Client: The target is a DUF3630 family protein from Chitinophagaceae, and the site spans a helix and neighbouring strands. The binder is an 88-residue minibinder.

Target sequence: MQTKNGYPEVVLAAPCESSFFYTTADWLRHEIGISFCNKEKQQNSIYWKFYFGTGIIVLKYDPSTGISLCPAQFANATIEEKAAFKMLTDTMEKANVLIS

Starting binder: MKIYTKEEVLKILREVYEKLKDIAIPKSLRGLKRMIKKVEESKLEEYDIDTHPIKRLGDGKRLYSINIWRPNKNGTASIFSFLTIELN

How are candidates judged?

Consultant: Each is compared with the parent, the best design so far. Structures and binding changes alike come from a model's assessment of each variant's interface, so they are computed, not measured.

Client: The binder's Arg56 forms a salt bridge with target Asp26, hydrogen-bonds to and rests against His30, and lies near the like-charged Arg29. What does alanine in its place do?

Consultant: Predicted affinity falls sharply, and the model cannot place the binder reliably. Alanine probably removes an anchor to the helix.

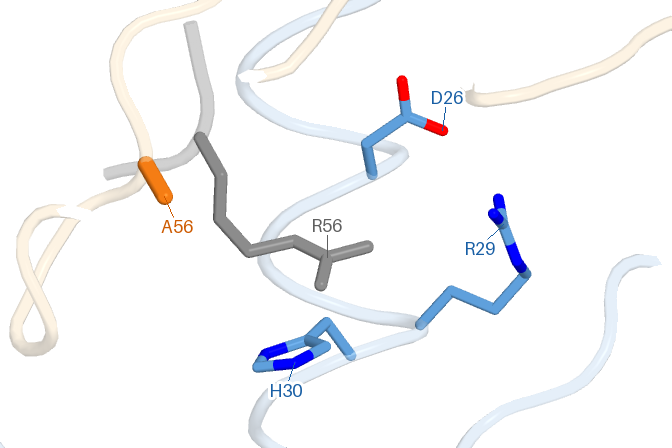
Alanine in place of Arg56, with the old side chain gray, the new one orange, and target Asp26, Arg29 and His30 blue. Throughout, dashed lines are the polar contacts of just the one model drawn; some don't hold up in repeat predictions, and the text doesn't count them.

Client: And alanine in place of Trp69, which lies on the binder's second strand against target Glu40 and Lys41?

Consultant: By the model, binding is far less likely. No dependable pose emerges, suggesting that a methyl group cannot replace the broad ring.

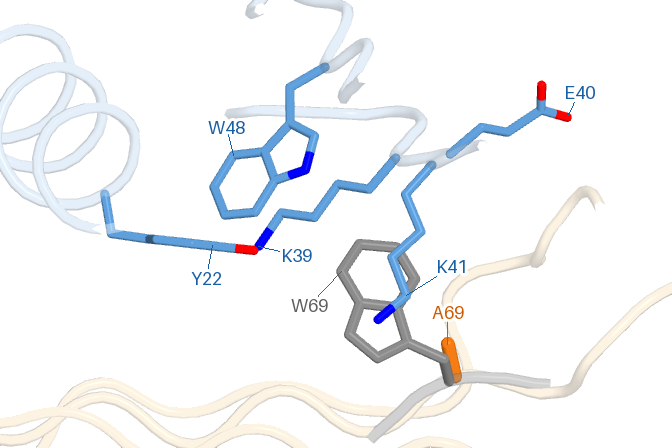
Alanine in place of Trp69, with target Lys39, Glu40 and Lys41.

Client: What about glutamate in place of Arg56, the partner of target Asp26?

Consultant: Predicted affinity drops steeply. The docking is uncertain, plausibly because an acid now faces an acid.

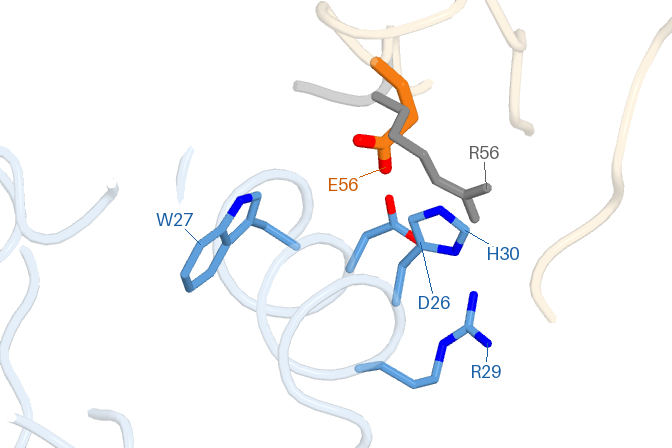
Glutamate in place of Arg56, with target Asp26 and His30.

Client: And tyrosine in place of Arg56, facing target Asp26 and His30?

Consultant: This candidate is much less likely to bind, by the model, and finds no settled position. Tyrosine offers bulk and hydrogen bonding, so the missing charge may be what matters.

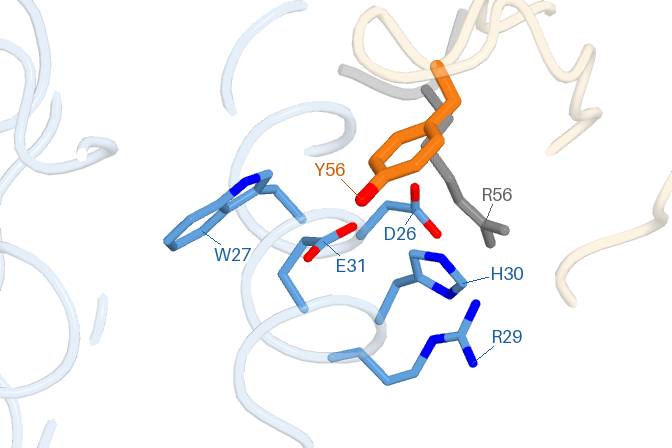
Tyrosine in place of Arg56, with target Asp26, Trp27 and His30.

Client: On the binder's third strand, Ala77 touches target Lys41 and pairs with its backbone. What about lysine in its place?

Consultant: Computed affinity falls a long way, with no trustworthy pose. Repulsion from the target's lysine is a likely cause.

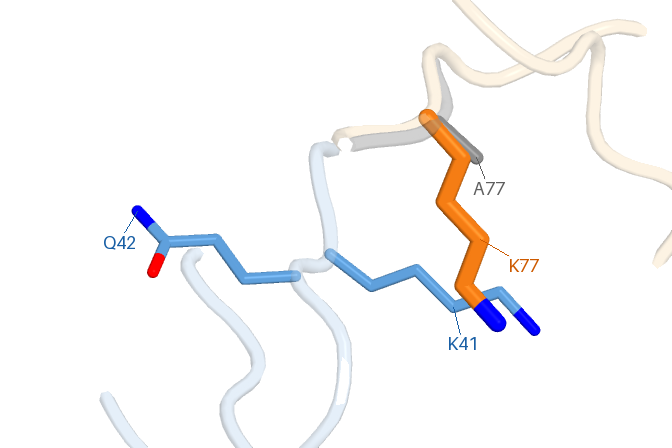
Lysine in place of Ala77, with target Lys41 and Gln42.

Client: Further along, how does aspartate fare in place of Ile79, which touches target Lys39 and pairs with its backbone?

Consultant: Predicted affinity rises greatly, and this becomes the parent. Those contacts persist, while binder Ile54 leaves target Thr23 and binder Arg56 moves away from target Arg29. A negative charge may suit this lysine-bearing strand, though the aspartate forms no salt bridge.

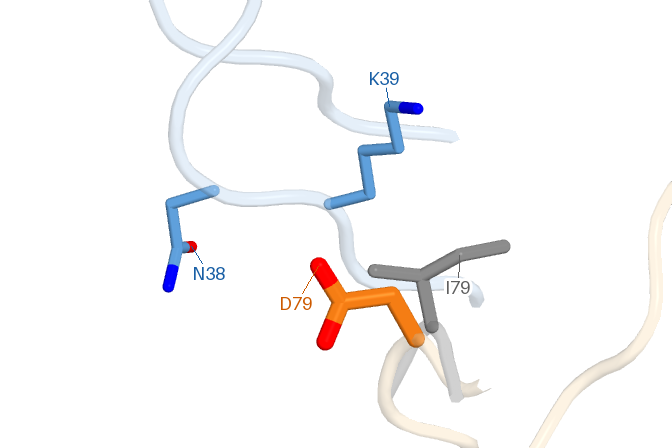
Aspartate in place of Ile79, with target Asn38 and Lys39.

Client: What about glutamate in place of Ala77, against target Lys41?

Consultant: Predicted affinity is about level, so the parent stays. Glutamate keeps the backbone pairing and adds a salt bridge to Lys41, and binder Asn67 hydrogen-bonds to target Tyr22. These gains may only repay the cost of shedding water.

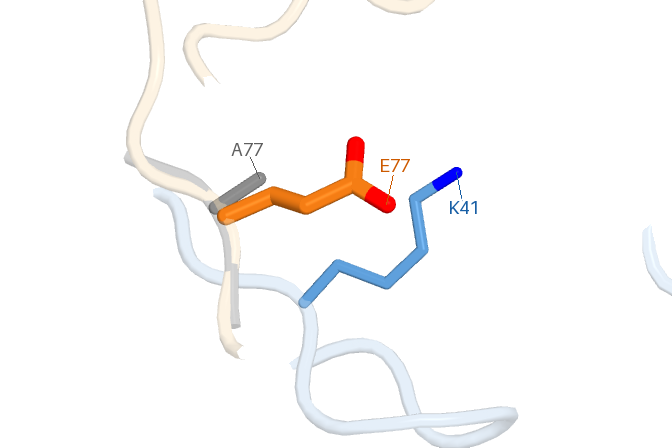
Glutamate in place of Ala77, with target Lys41.

Client: And asparagine in place of Arg56, which still holds target Asp26 and His30?

Consultant: Modelled affinity falls heavily. Asparagine hardly reaches either, and binder Leu63 loses touch with target Asp26. The position seems to need length and positive charge.

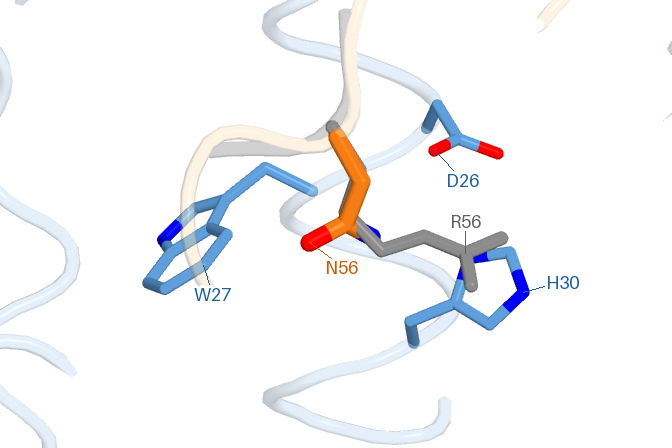
Asparagine in place of Arg56, with target Asp26 and His30.

Client: In this parent, Trp69 covers target Lys39, Glu40 and Lys41. What does alanine in its place do?

Consultant: Binding is less likely, by the model. Alanine only grazes Lys39, and the binder shifts, its Asn67 trading target Tyr22 for Trp48. Such new contacts may partly offset the missing ring.

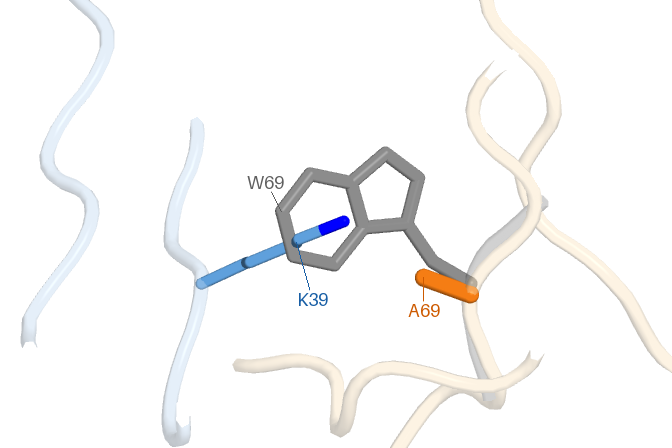
Alanine in place of Trp69, with target Lys39.

Client: And valine in place of Trp69, over the same target stretch?

Consultant: There is a large fall in predicted affinity. Valine makes no lasting contact, so hydrophobicity without reach appears insufficient.

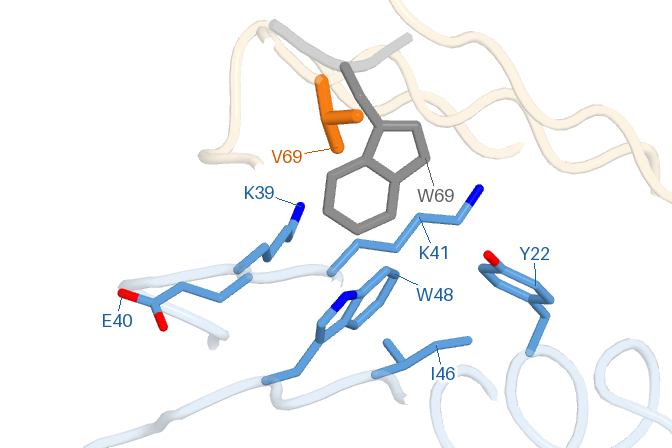
Valine in place of Trp69, with target Lys39, Glu40 and Lys41.

Client: The binder's third strand sets Phe82 against target Lys39 and Trp48. What about glutamate in its place?

Consultant: Predicted affinity rises, and this candidate, retaining Asp79, becomes the parent. Glu82 leans on target Arg29 and forms a salt bridge with it, which probably favors the accompanying shift in pose. Binder Asp48 and Asp50 switch their salt bridges from target Lys41 to Lys39, and Asp50 meets target Trp48.

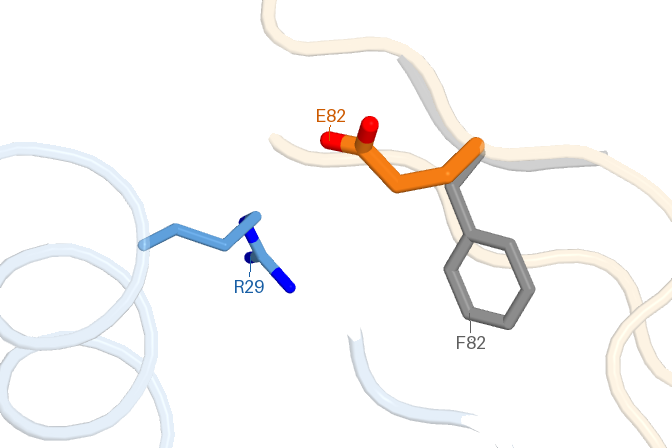
Glutamate in place of Phe82, with target Arg29.

Client: Binder Trp69 now rests on target Asn38, Lys39 and Trp48. How does glutamine do in its place?

Consultant: The model finds binding much less likely. Glutamine merely brushes target Lys41, and binder Asp48 and Asp50 slip back to that lysine. A flexible amide apparently cannot supply the ring's packing surface.

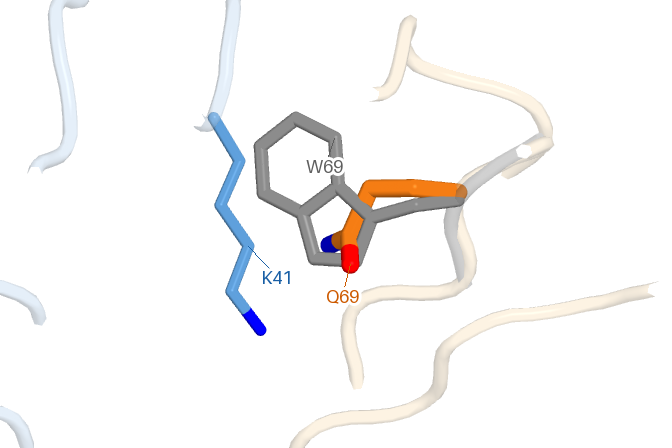
Glutamine in place of Trp69, with target Lys41.

Client: What about valine in place of Ala77, whose backbone now hydrogen-bonds to target Asn38 and Lys39?

Consultant: Expected affinity falls sharply. The hydrogen bonds survive and valine adds packing against Lys39, so the contacts do not explain the loss.

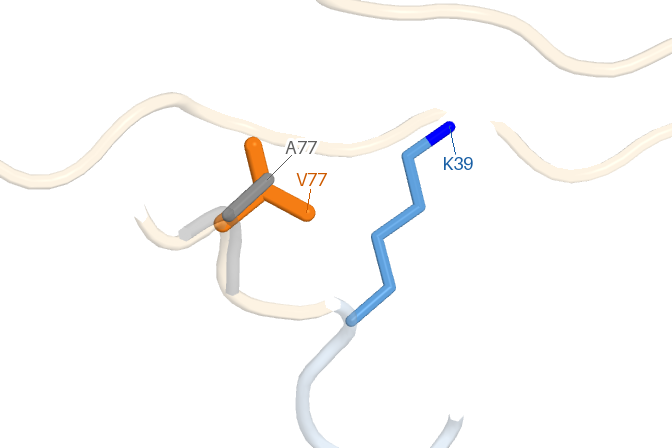
Valine in place of Ala77, with target Lys39.

Client: And glutamate in place of Asp48, the first-strand residue that bridges to target Lys39?

Consultant: Predicted affinity falls. The binder shifts, with Glu48 and Asp50 pairing with target Lys41 instead. Since the charge is unchanged, the extra length probably favors a different alignment.

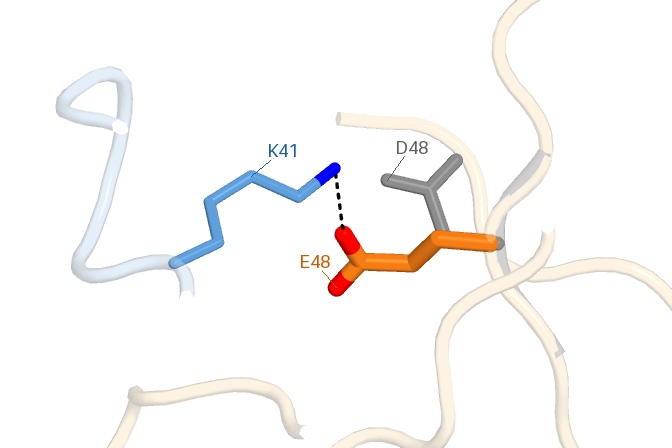
Glutamate in place of Asp48, with target Lys41.

Client: What does asparagine do in place of Thr76, which touches target Glu40 from the third strand?

Consultant: Computed affinity holds about steady, and the replacement is not kept. Asparagine preserves that contact and hydrogen-bonds to the backbone of target Lys41, perhaps just exchanging a bond to water for one to protein.

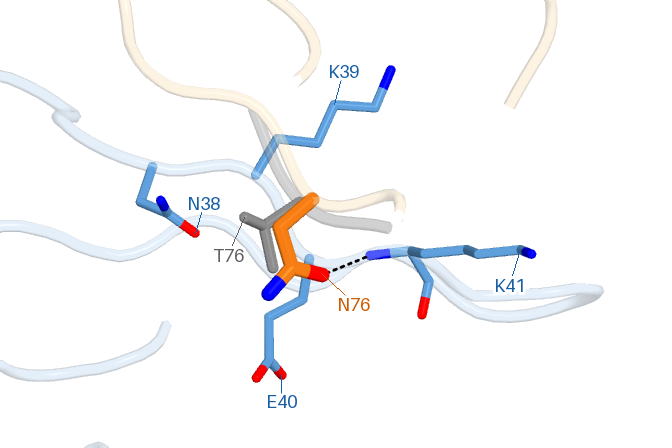
Asparagine in place of Thr76, with target Glu40 and Lys41.

Client: And glutamate in place of His52, which meets target Tyr22 from the first strand?

Consultant: Binding becomes far less likely, by the model. Glutamate still touches Tyr22, and binder Asn67 gains a hydrogen bond to target Arg29. The tyrosine may prefer a ring to a carboxylate as its neighbour.

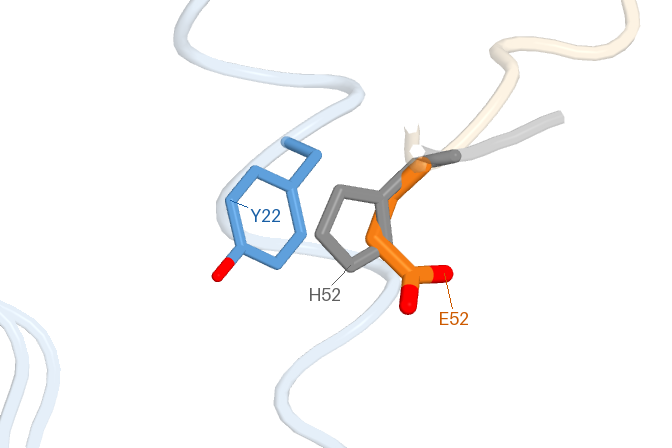
Glutamate in place of His52, with target Tyr22.

Client: What about arginine in place of Met1, a loop residue that only skims target Lys39 and Lys41?

Consultant: Modelled affinity falls. Arginine has no stable partner, and binder Asp48 and Asp50 return to target Lys41. Repulsion from the lysines is possible, though the contacts leave the cause unclear.

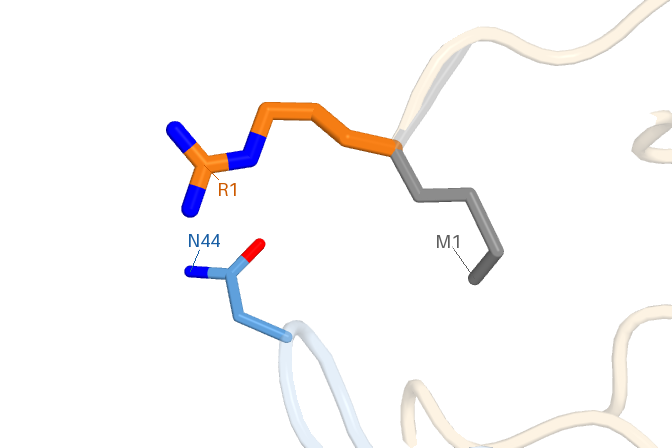
Arginine in place of Met1, with target Asn44.

Client: And alanine in place of Trp69 in this parent, where the ring meets target Asn38, Lys39 and Trp48?

Consultant: Predicted affinity falls steeply. Alanine holds no consistent contact, and binder Asp48 and Asp50 move from target Lys39 to Lys41. The ring probably helps maintain the parent's alignment.

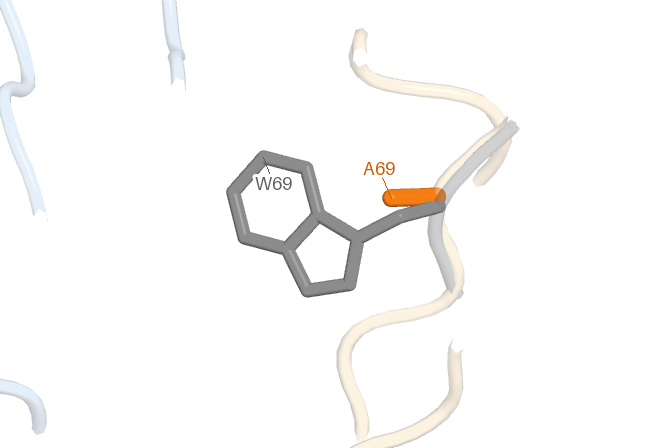
Alanine in place of Trp69, with no target residue near enough to draw.

Client: Which design comes out best overall?

Consultant: The one with aspartate in place of Ile79 and glutamate in place of Phe82. Its predicted affinity is far above the start's, and its interface is modelled with confidence.

Final binder: MKIYTKEEVLKILREVYEKLKDIAIPKSLRGLKRMIKKVEESKLEEYDIDTHPIKRLGDGKRLYSINIWRPNKNGTASDFSELTIELN

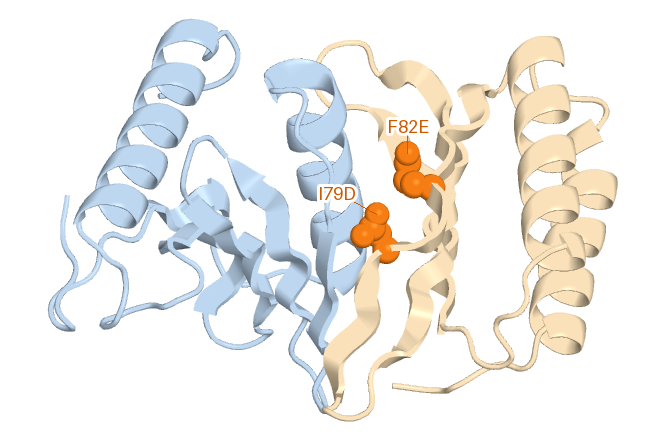
The final complex, with the target pale blue, the binder pale orange, and the changed side chains, Asp79 and Glu82, as orange spheres.

Client: What does this target want from a binder?

Consultant: Along the target's helix, the predictions favor a long cation, Arg56, for Asp26 and His30, an acid, Glu82, for Arg29, and a ring, His52, against Tyr22. Binder Ile54 and Leu57 add hydrophobic packing around target Thr23.

Along the target's strands, they favor a broad aromatic, Trp69, over Asn38, Lys39 and Trp48, and short acids, Asp48 and Asp50, beside Lys39. Binder Ala77 and Asp79 pair backbone to backbone with target Lys39 and Cys37, respectively.

The predictions argue against replacing the binder's Arg56 or Trp69, lengthening Asp48, or putting glutamate at 52, arginine at 1, or lysine or valine at 77. An added hydrogen bond or salt bridge does not by itself ensure higher predicted affinity.